# Substitutions in a minibinder against an inward rectifier potassium channel domain

The target was a protein from the butterfly Pieris macdunnoughi containing an inward rectifier potassium channel C-terminal domain. Its site combined a helical patch, where lysines flanked hydrophobic side chains, with neighboring strands and loops bearing arginines.

Target sequence: MFSKYAIINQRDGNLCMMFRVGNTRKSRIIASNINAYLIKYVADGIDLLNYHQIKLDLKVDASDDVLFIFPLTAVHKIDQRSPFFNVSAKDLLKCNVEILVVFEGTIESTGQPVQTKSSYISNEILWGRRYLEPYYYKKSKHGFVIDFSKFDETYRVNTPLCTAKELFTYYKNRSLRRLH

Starting binder, 72 residues: MTIKEIAKEIVKEAKELKDEEKVEKLFKKYVEEYGGDPRQFILDLLDAIEEEVPDDPELLDLIMKAGYNVVQ

Every structure and binding outcome described here was computed rather than measured.

At the start, the binder's helix 2 and helix 3 offered acidic side chains to the target's Arg156, Lys90 and Lys94, while helix 4 and the tail lay against its Leu93, Trp127 and Leu161. Each trial changed the parent sequence, meaning the best binder so far, and was compared with it.

## Trial 1: V53A and N69Q

The binder's Val53, in a loop, had no lasting target contact, while Asn69 in helix 4 rested against the target's Arg156. Where V53A and N69Q were made, predicted affinity was roughly preserved.

Gln69 hydrogen-bonded to the target's Arg129 and Trp127 backbone but left Arg156, perhaps an even trade. The parent sequence stayed.

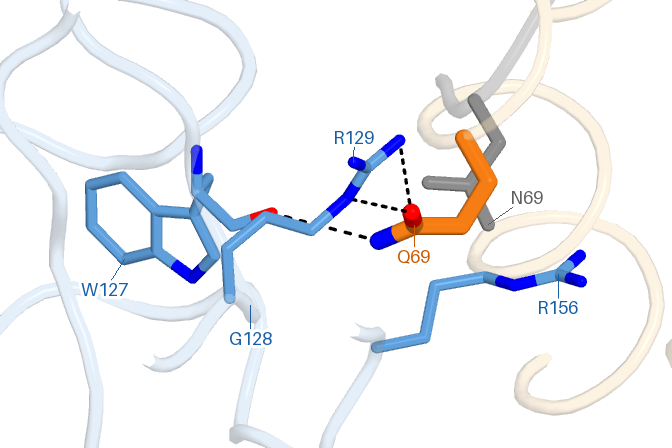
N69Q is shown with the old side chain gray, the new one orange, and the target's Trp127, Gly128, Arg129 and Arg156 blue. Each close-up shows one of several predicted models, with close polar atoms joined by dashes; the discussion ignores those that don't recur across predictions.

## Trial 2: L46F and N69Y

The binder's Leu46 in helix 3 made no steady contact, and Asn69 lay against the target's Arg156. What L46F and N69Y produced was tighter predicted binding.

Tyr69 kept the Arg156 contact and hydrogen-bonded to the target's Gly128 backbone, while Phe46 grazed its Lys90. Tyrosine plausibly suited this spot by offering a ring to the arginine and a hydroxyl to the backbone, though neither substitution was tested alone. Both entered the parent sequence.

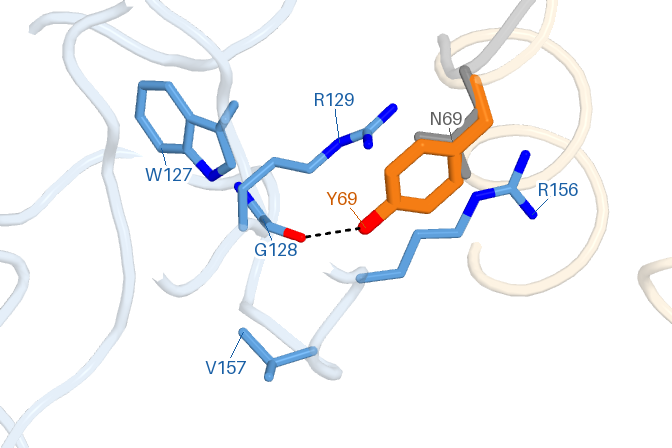
N69Y is shown with the target's Trp127, Gly128, Arg129, Arg156 and Val157.

## Trial 3: D47N and Y69M

The binder's Asp47 in helix 3 formed a salt bridge with the target's Lys90, and Tyr69 engaged its Gly128 and Arg156. Basically, D47N and Y69M pushed predicted binding downward.

Asn47 held Lys90 through a neutral hydrogen bond, and Met69 touched Arg156 without bonding to Gly128. Losing either the charge or the hydroxyl could have mattered. Neither substitution was kept.

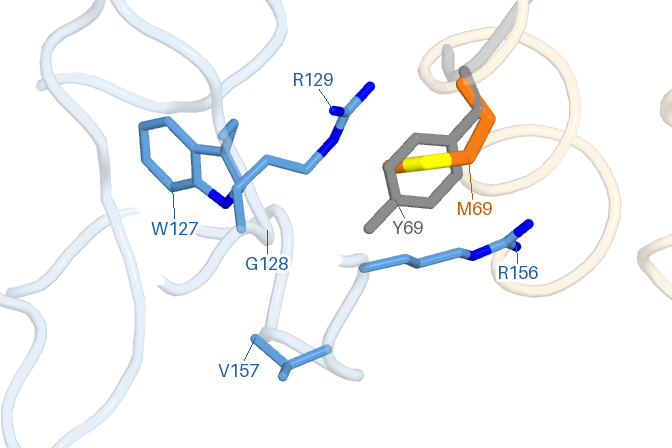
Y69M is shown with the target's Trp127, Gly128, Arg129, Arg156 and Val157.

## Trial 4: E24A, F46Y and M64F

The binder's Glu24 in helix 2 paired with the target's Arg156. Phe46 and, in helix 4, Met64 brushed the target's Lys90 and Leu161, respectively. Were the binder to take on E24A, F46Y and M64F, the expected result would be a loss of binding.

The binder could not be placed reliably, so its contacts offered no explanation, although alanine could not have kept the salt bridge. The parent sequence stood.

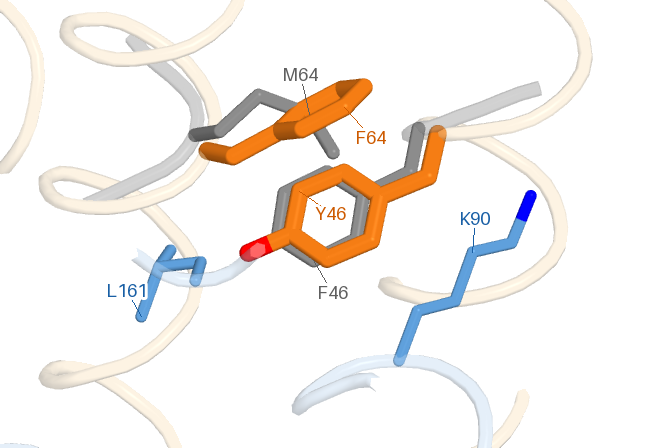
F46Y and M64F are shown with the target's Lys90 and Leu161.

## Trial 5: R39N and Y69D

The binder's Arg39 in helix 3 lay against the target's Leu93 and hydrogen-bonded to the backbone there and at Cys95. Tyr69 spanned the target's Gly128 and Arg156. Our model suggested that R39N and Y69D hindered recognition of the target.

Asp69 gained a salt bridge with Arg156 but lost Gly128, and Asn39 scarcely reached Leu93. The shorter side chains apparently gave up more than the new charge pair supplied. Both were dropped.

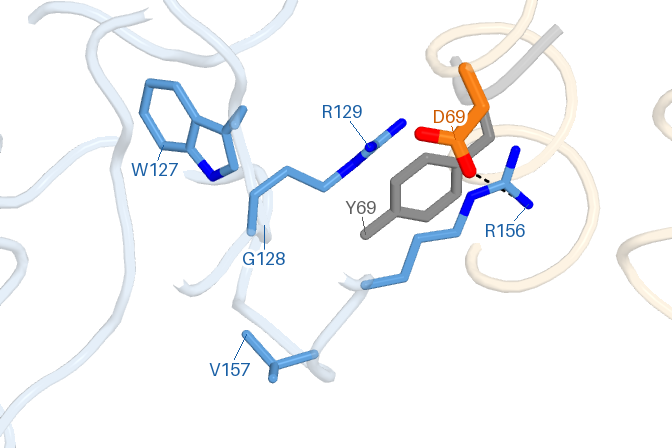
Y69D is shown with the target's Trp127, Gly128, Arg129, Arg156 and Val157.

## Trial 6: E24V and Y69R

The binder's Glu24 and Tyr69 both met the target's Arg156, by charge pairing and packing, respectively. Where E24V and Y69R were made, predicted affinity slipped.

Val24 lost contact, and Arg69 brought a positive charge close to Arg156. Repulsion on top of a missing salt bridge was a likely cause, and the binder's Gln72 also lost its hydrogen bonds. The parent sequence was unchanged.

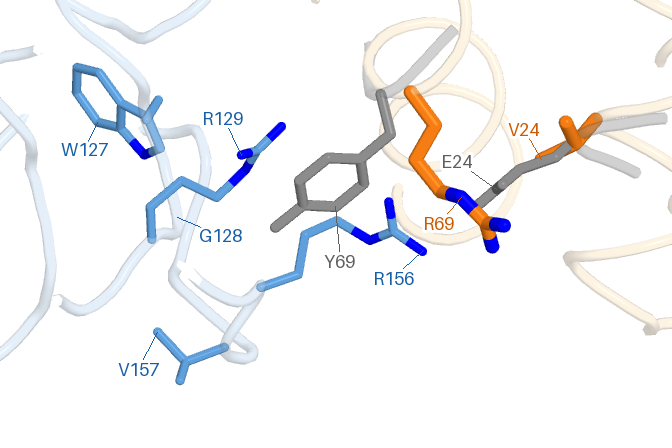
Y69R and E24V are shown with the target's Trp127, Gly128, Arg129, Arg156 and Val157.

## Trial 7: K4E and Y68I

The binder's Lys4 in helix 1 had no steady target contact, while Tyr68 in helix 4 sat against the target's Ala89, Leu93 and Trp127. What K4E and Y68I produced was much tighter predicted binding.

Ile68 nestled against the target's Leu161, and the binder's Met64 now met the target's Lys90. A compact hydrophobic side chain may have seated helix 4 better than the bulky tyrosine. Glu4 made no contact, but an indirect contribution remained possible. Both were carried forward.

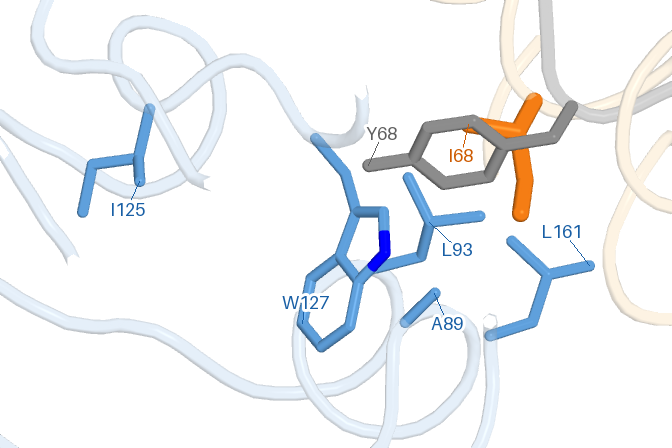
Y68I is shown with the target's Ala89, Leu93, Ile125, Trp127 and Leu161.

## Trial 8: E13Q and Y69Q

The binder's Glu13 in helix 1 lay outside the interface, and Tyr69 touched the target's Gly128 and Arg156. Basically, E13Q and Y69Q moved predicted binding downward.

Gln69 kept Arg156 and hydrogen-bonded to the target's Arg129 and Trp127 backbone, but the Gly128 bond vanished and the binder's Phe46 eased off the target's Lys90. Since Gln13 touched nothing, this suggested that the new hydrogen bonds could not replace the tyrosine. Neither substitution was retained.

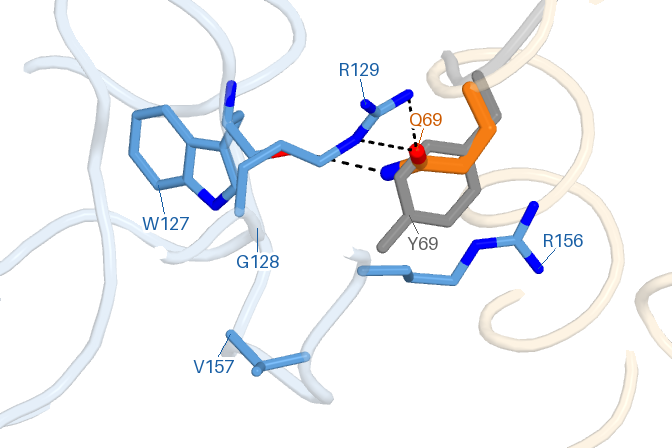
Y69Q is shown with the target's Trp127, Gly128, Arg129, Arg156 and Val157.

## Trial 9: E24D and I68T

The binder's Glu24 paired with the target's Arg156, and Ile68 rested on its Leu161. Were the binder to adopt E24D and I68T, the modelled result would be a loss of binding.

Asp24 preserved the salt bridge, but Thr68 only skimmed the target's Ala89, Leu93, Trp127 and Leu161, and the binder's Phe46 and Met64 drew back from the target's Lys90. Threonine was probably too small and polar for this hydrophobic patch, though the shorter acid might also have shifted the binder. Both were discarded.

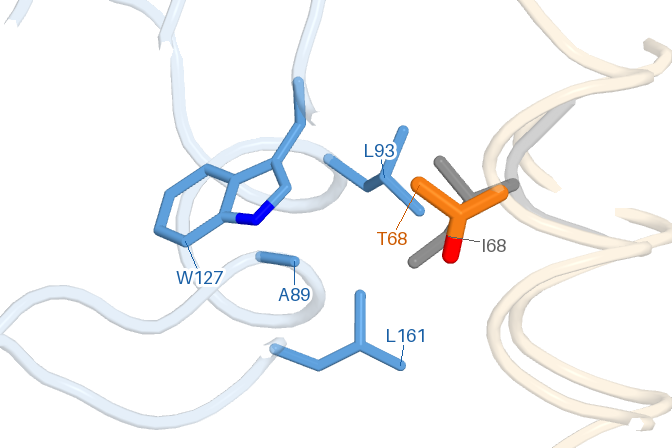
I68T is shown with the target's Ala89, Leu93, Trp127 and Leu161.

## Trial 10: E9R, L43F and V70A

The binder's Leu43 in helix 3 lay against the target's Leu93 and Lys94, while Glu9 in helix 1 and Val70 in helix 4 had no regular contacts. Our model suggested that E9R, L43F and V70A enhanced recognition of the target.

Phe43 also covered the target's Lys90, and the binder's Ile42 and Phe46 closed onto Leu93, although Ile68 left the target's Leu161. The broad ring plausibly fitted the leucine and the lysines' hydrocarbon stems. Arg9 and Ala70 made no contacts, but their influence could not be separated out. All three joined the parent sequence.

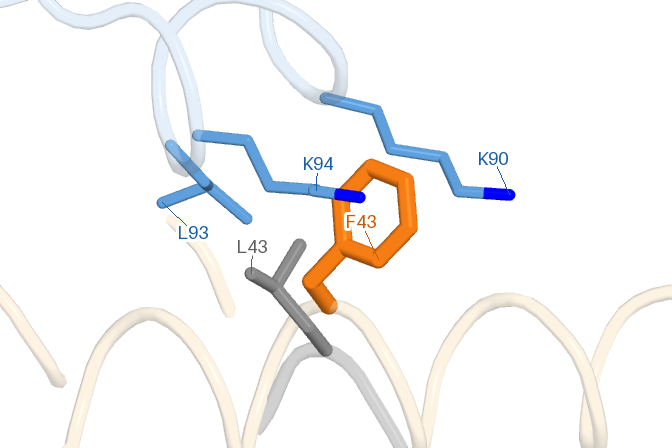
L43F is shown with the target's Lys90, Leu93 and Lys94.

## Trial 11: Y69L, V71L and Q72T

The binder's Tyr69 engaged the target's Gly128 and Arg156, and Val71 grazed its Leu93. The binder's terminal Gln72 lay on the target's Leu126 and bonded to its Trp127 backbone. Where Y69L, V71L and Q72T were made, predicted affinity fell sharply.

No dependable arrangement emerged. Lost backbone hydrogen bonds were a possible cause, but no contacts could confirm it. The parent sequence remained.

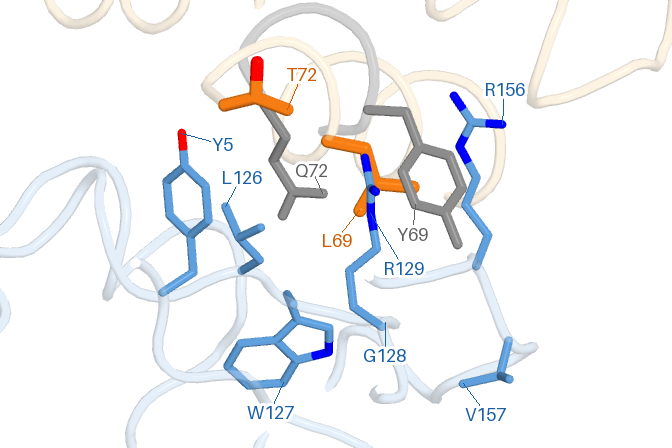
Y69L and Q72T are shown with the target's Tyr5, Leu126, Trp127, Gly128, Arg129, Arg156 and Val157.

## Trial 12: E24K, R39V and F46M

The binder's Glu24 paired with the target's Arg156, and Phe46 covered its Lys90 and Leu93. The binder's Arg39 bonded to the target's Leu92 and Leu93 backbone and lay along Ser122 and Asn123. What E24K, R39V and F46M produced was far weaker predicted binding.

The binder's position became uncertain. Reversing a charge near Arg156, shortening the arginine and removing the ring could each have contributed. None was kept.

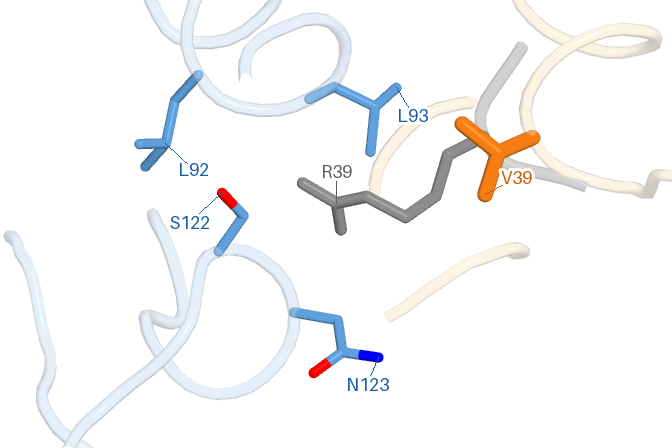
R39V is shown with the target's Leu92, Leu93, Ser122 and Asn123.

## Trial 13: F46L and Y69L

The binder's Phe46 touched the target's Lys90 and Leu93, and Tyr69 its Gly128 and Arg156. Basically, F46L and Y69L drove predicted binding steeply downward.

Leu46 kept Lys90 but lost Leu93, while Leu69 kept Arg156 but lost Gly128. The leucines apparently lacked the reach of the rings, and new contacts between the binder's Gln40 and the target's Lys94 did not compensate. Both were set aside.

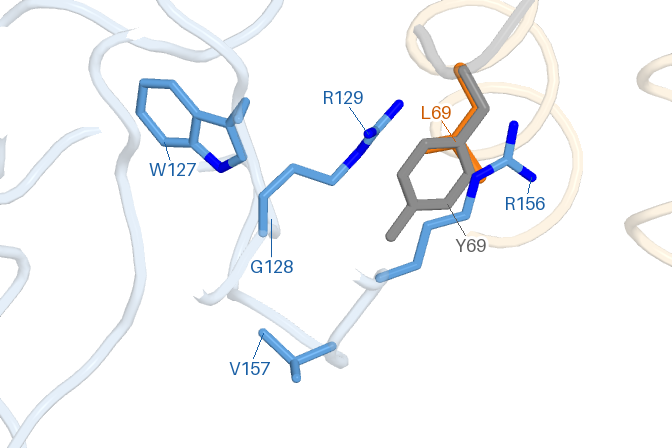
Y69L is shown with the target's Trp127, Gly128, Arg129, Arg156 and Val157.

## Trial 14: E24Q, D47F and E50A

The binder's Glu24 formed a salt bridge with the target's Arg156, as Asp47 and Glu50 in helix 3 did with its Lys90. Were the binder to take on E24Q, D47F and E50A, the predicted result would be a large loss of binding.

No trustworthy complex was obtained. Stripping the acids that faced this positively charged surface was the probable cause, though their individual shares were unknown. The parent sequence held.

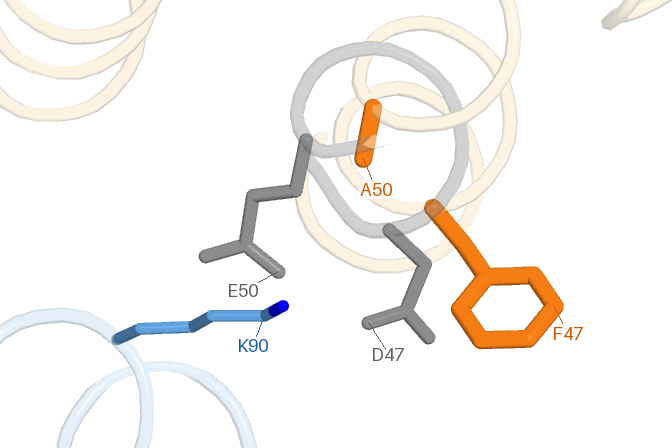
D47F and E50A are shown with the target's Lys90.

## Trial 15: Q40Y and Q72V

The binder's Gln40 in helix 3 lightly touched the target's Lys94, and Gln72 engaged its Leu126 and Trp127 backbone. Our model suggested that Q40Y and Q72V severely hindered recognition of the target.

The binder found no reliable placement, leaving the cause open. Valine lacked the amide for side-chain hydrogen bonding, and tyrosine may have crowded the interface edge. Neither was adopted.

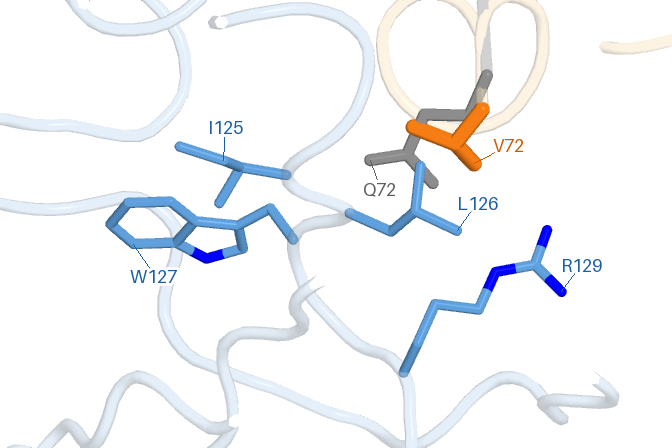
Q72V is shown with the target's Ile125, Leu126, Trp127 and Arg129.

## What the target wanted from a binder

The best design came from trial 10 and carried K4E, E9R, L43F, L46F, Y68I, N69Y and V70A. It had a confidently modelled interface and was predicted to bind far better than the starting binder.

Final binder: MTIEEIAKRIVKEAKELKDEEKVEKLFKKYVEEYGGDPRQFIFDLFDAIEEEVPDDPELLDLIMKAGIYAVQ

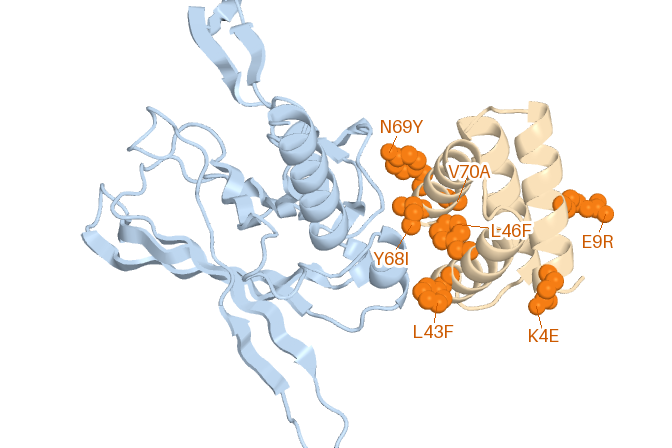
The whole final complex is shown with the target pale blue, the binder pale orange, and side chains that differ from the start as orange spheres.

The predictions favored a hydrophobic core around the target's Leu93 and the stem of Lys90, built from the binder's Ile42, Phe43, Phe46 and Met64, with compact, nonpolar Ile68 beside the target's Ala89 and Leu93. Around it, they favored acids: the binder's Glu24 facing the target's Arg156, and Asp47 and Glu50 facing its Lys90.

They also favored long side chains able to hydrogen-bond to the target's backbone, with the binder's Arg39 reaching Leu92 and Leu93, Tyr69 reaching Gly128 while resting on Arg156, and Gln72 reaching Trp127. The binder's Lys65, never varied, bonded to the target's Asn158 and lay against its Leu161.

Because substitutions always came in groups, these preferences remained inferences. The predictions argued against removing the acids, putting positive charge near the target's Arg156, shortening the binder's Arg39 or Gln72, replacing its Phe46 or Tyr69, and placing either a bulky ring or a small polar side chain at position 68.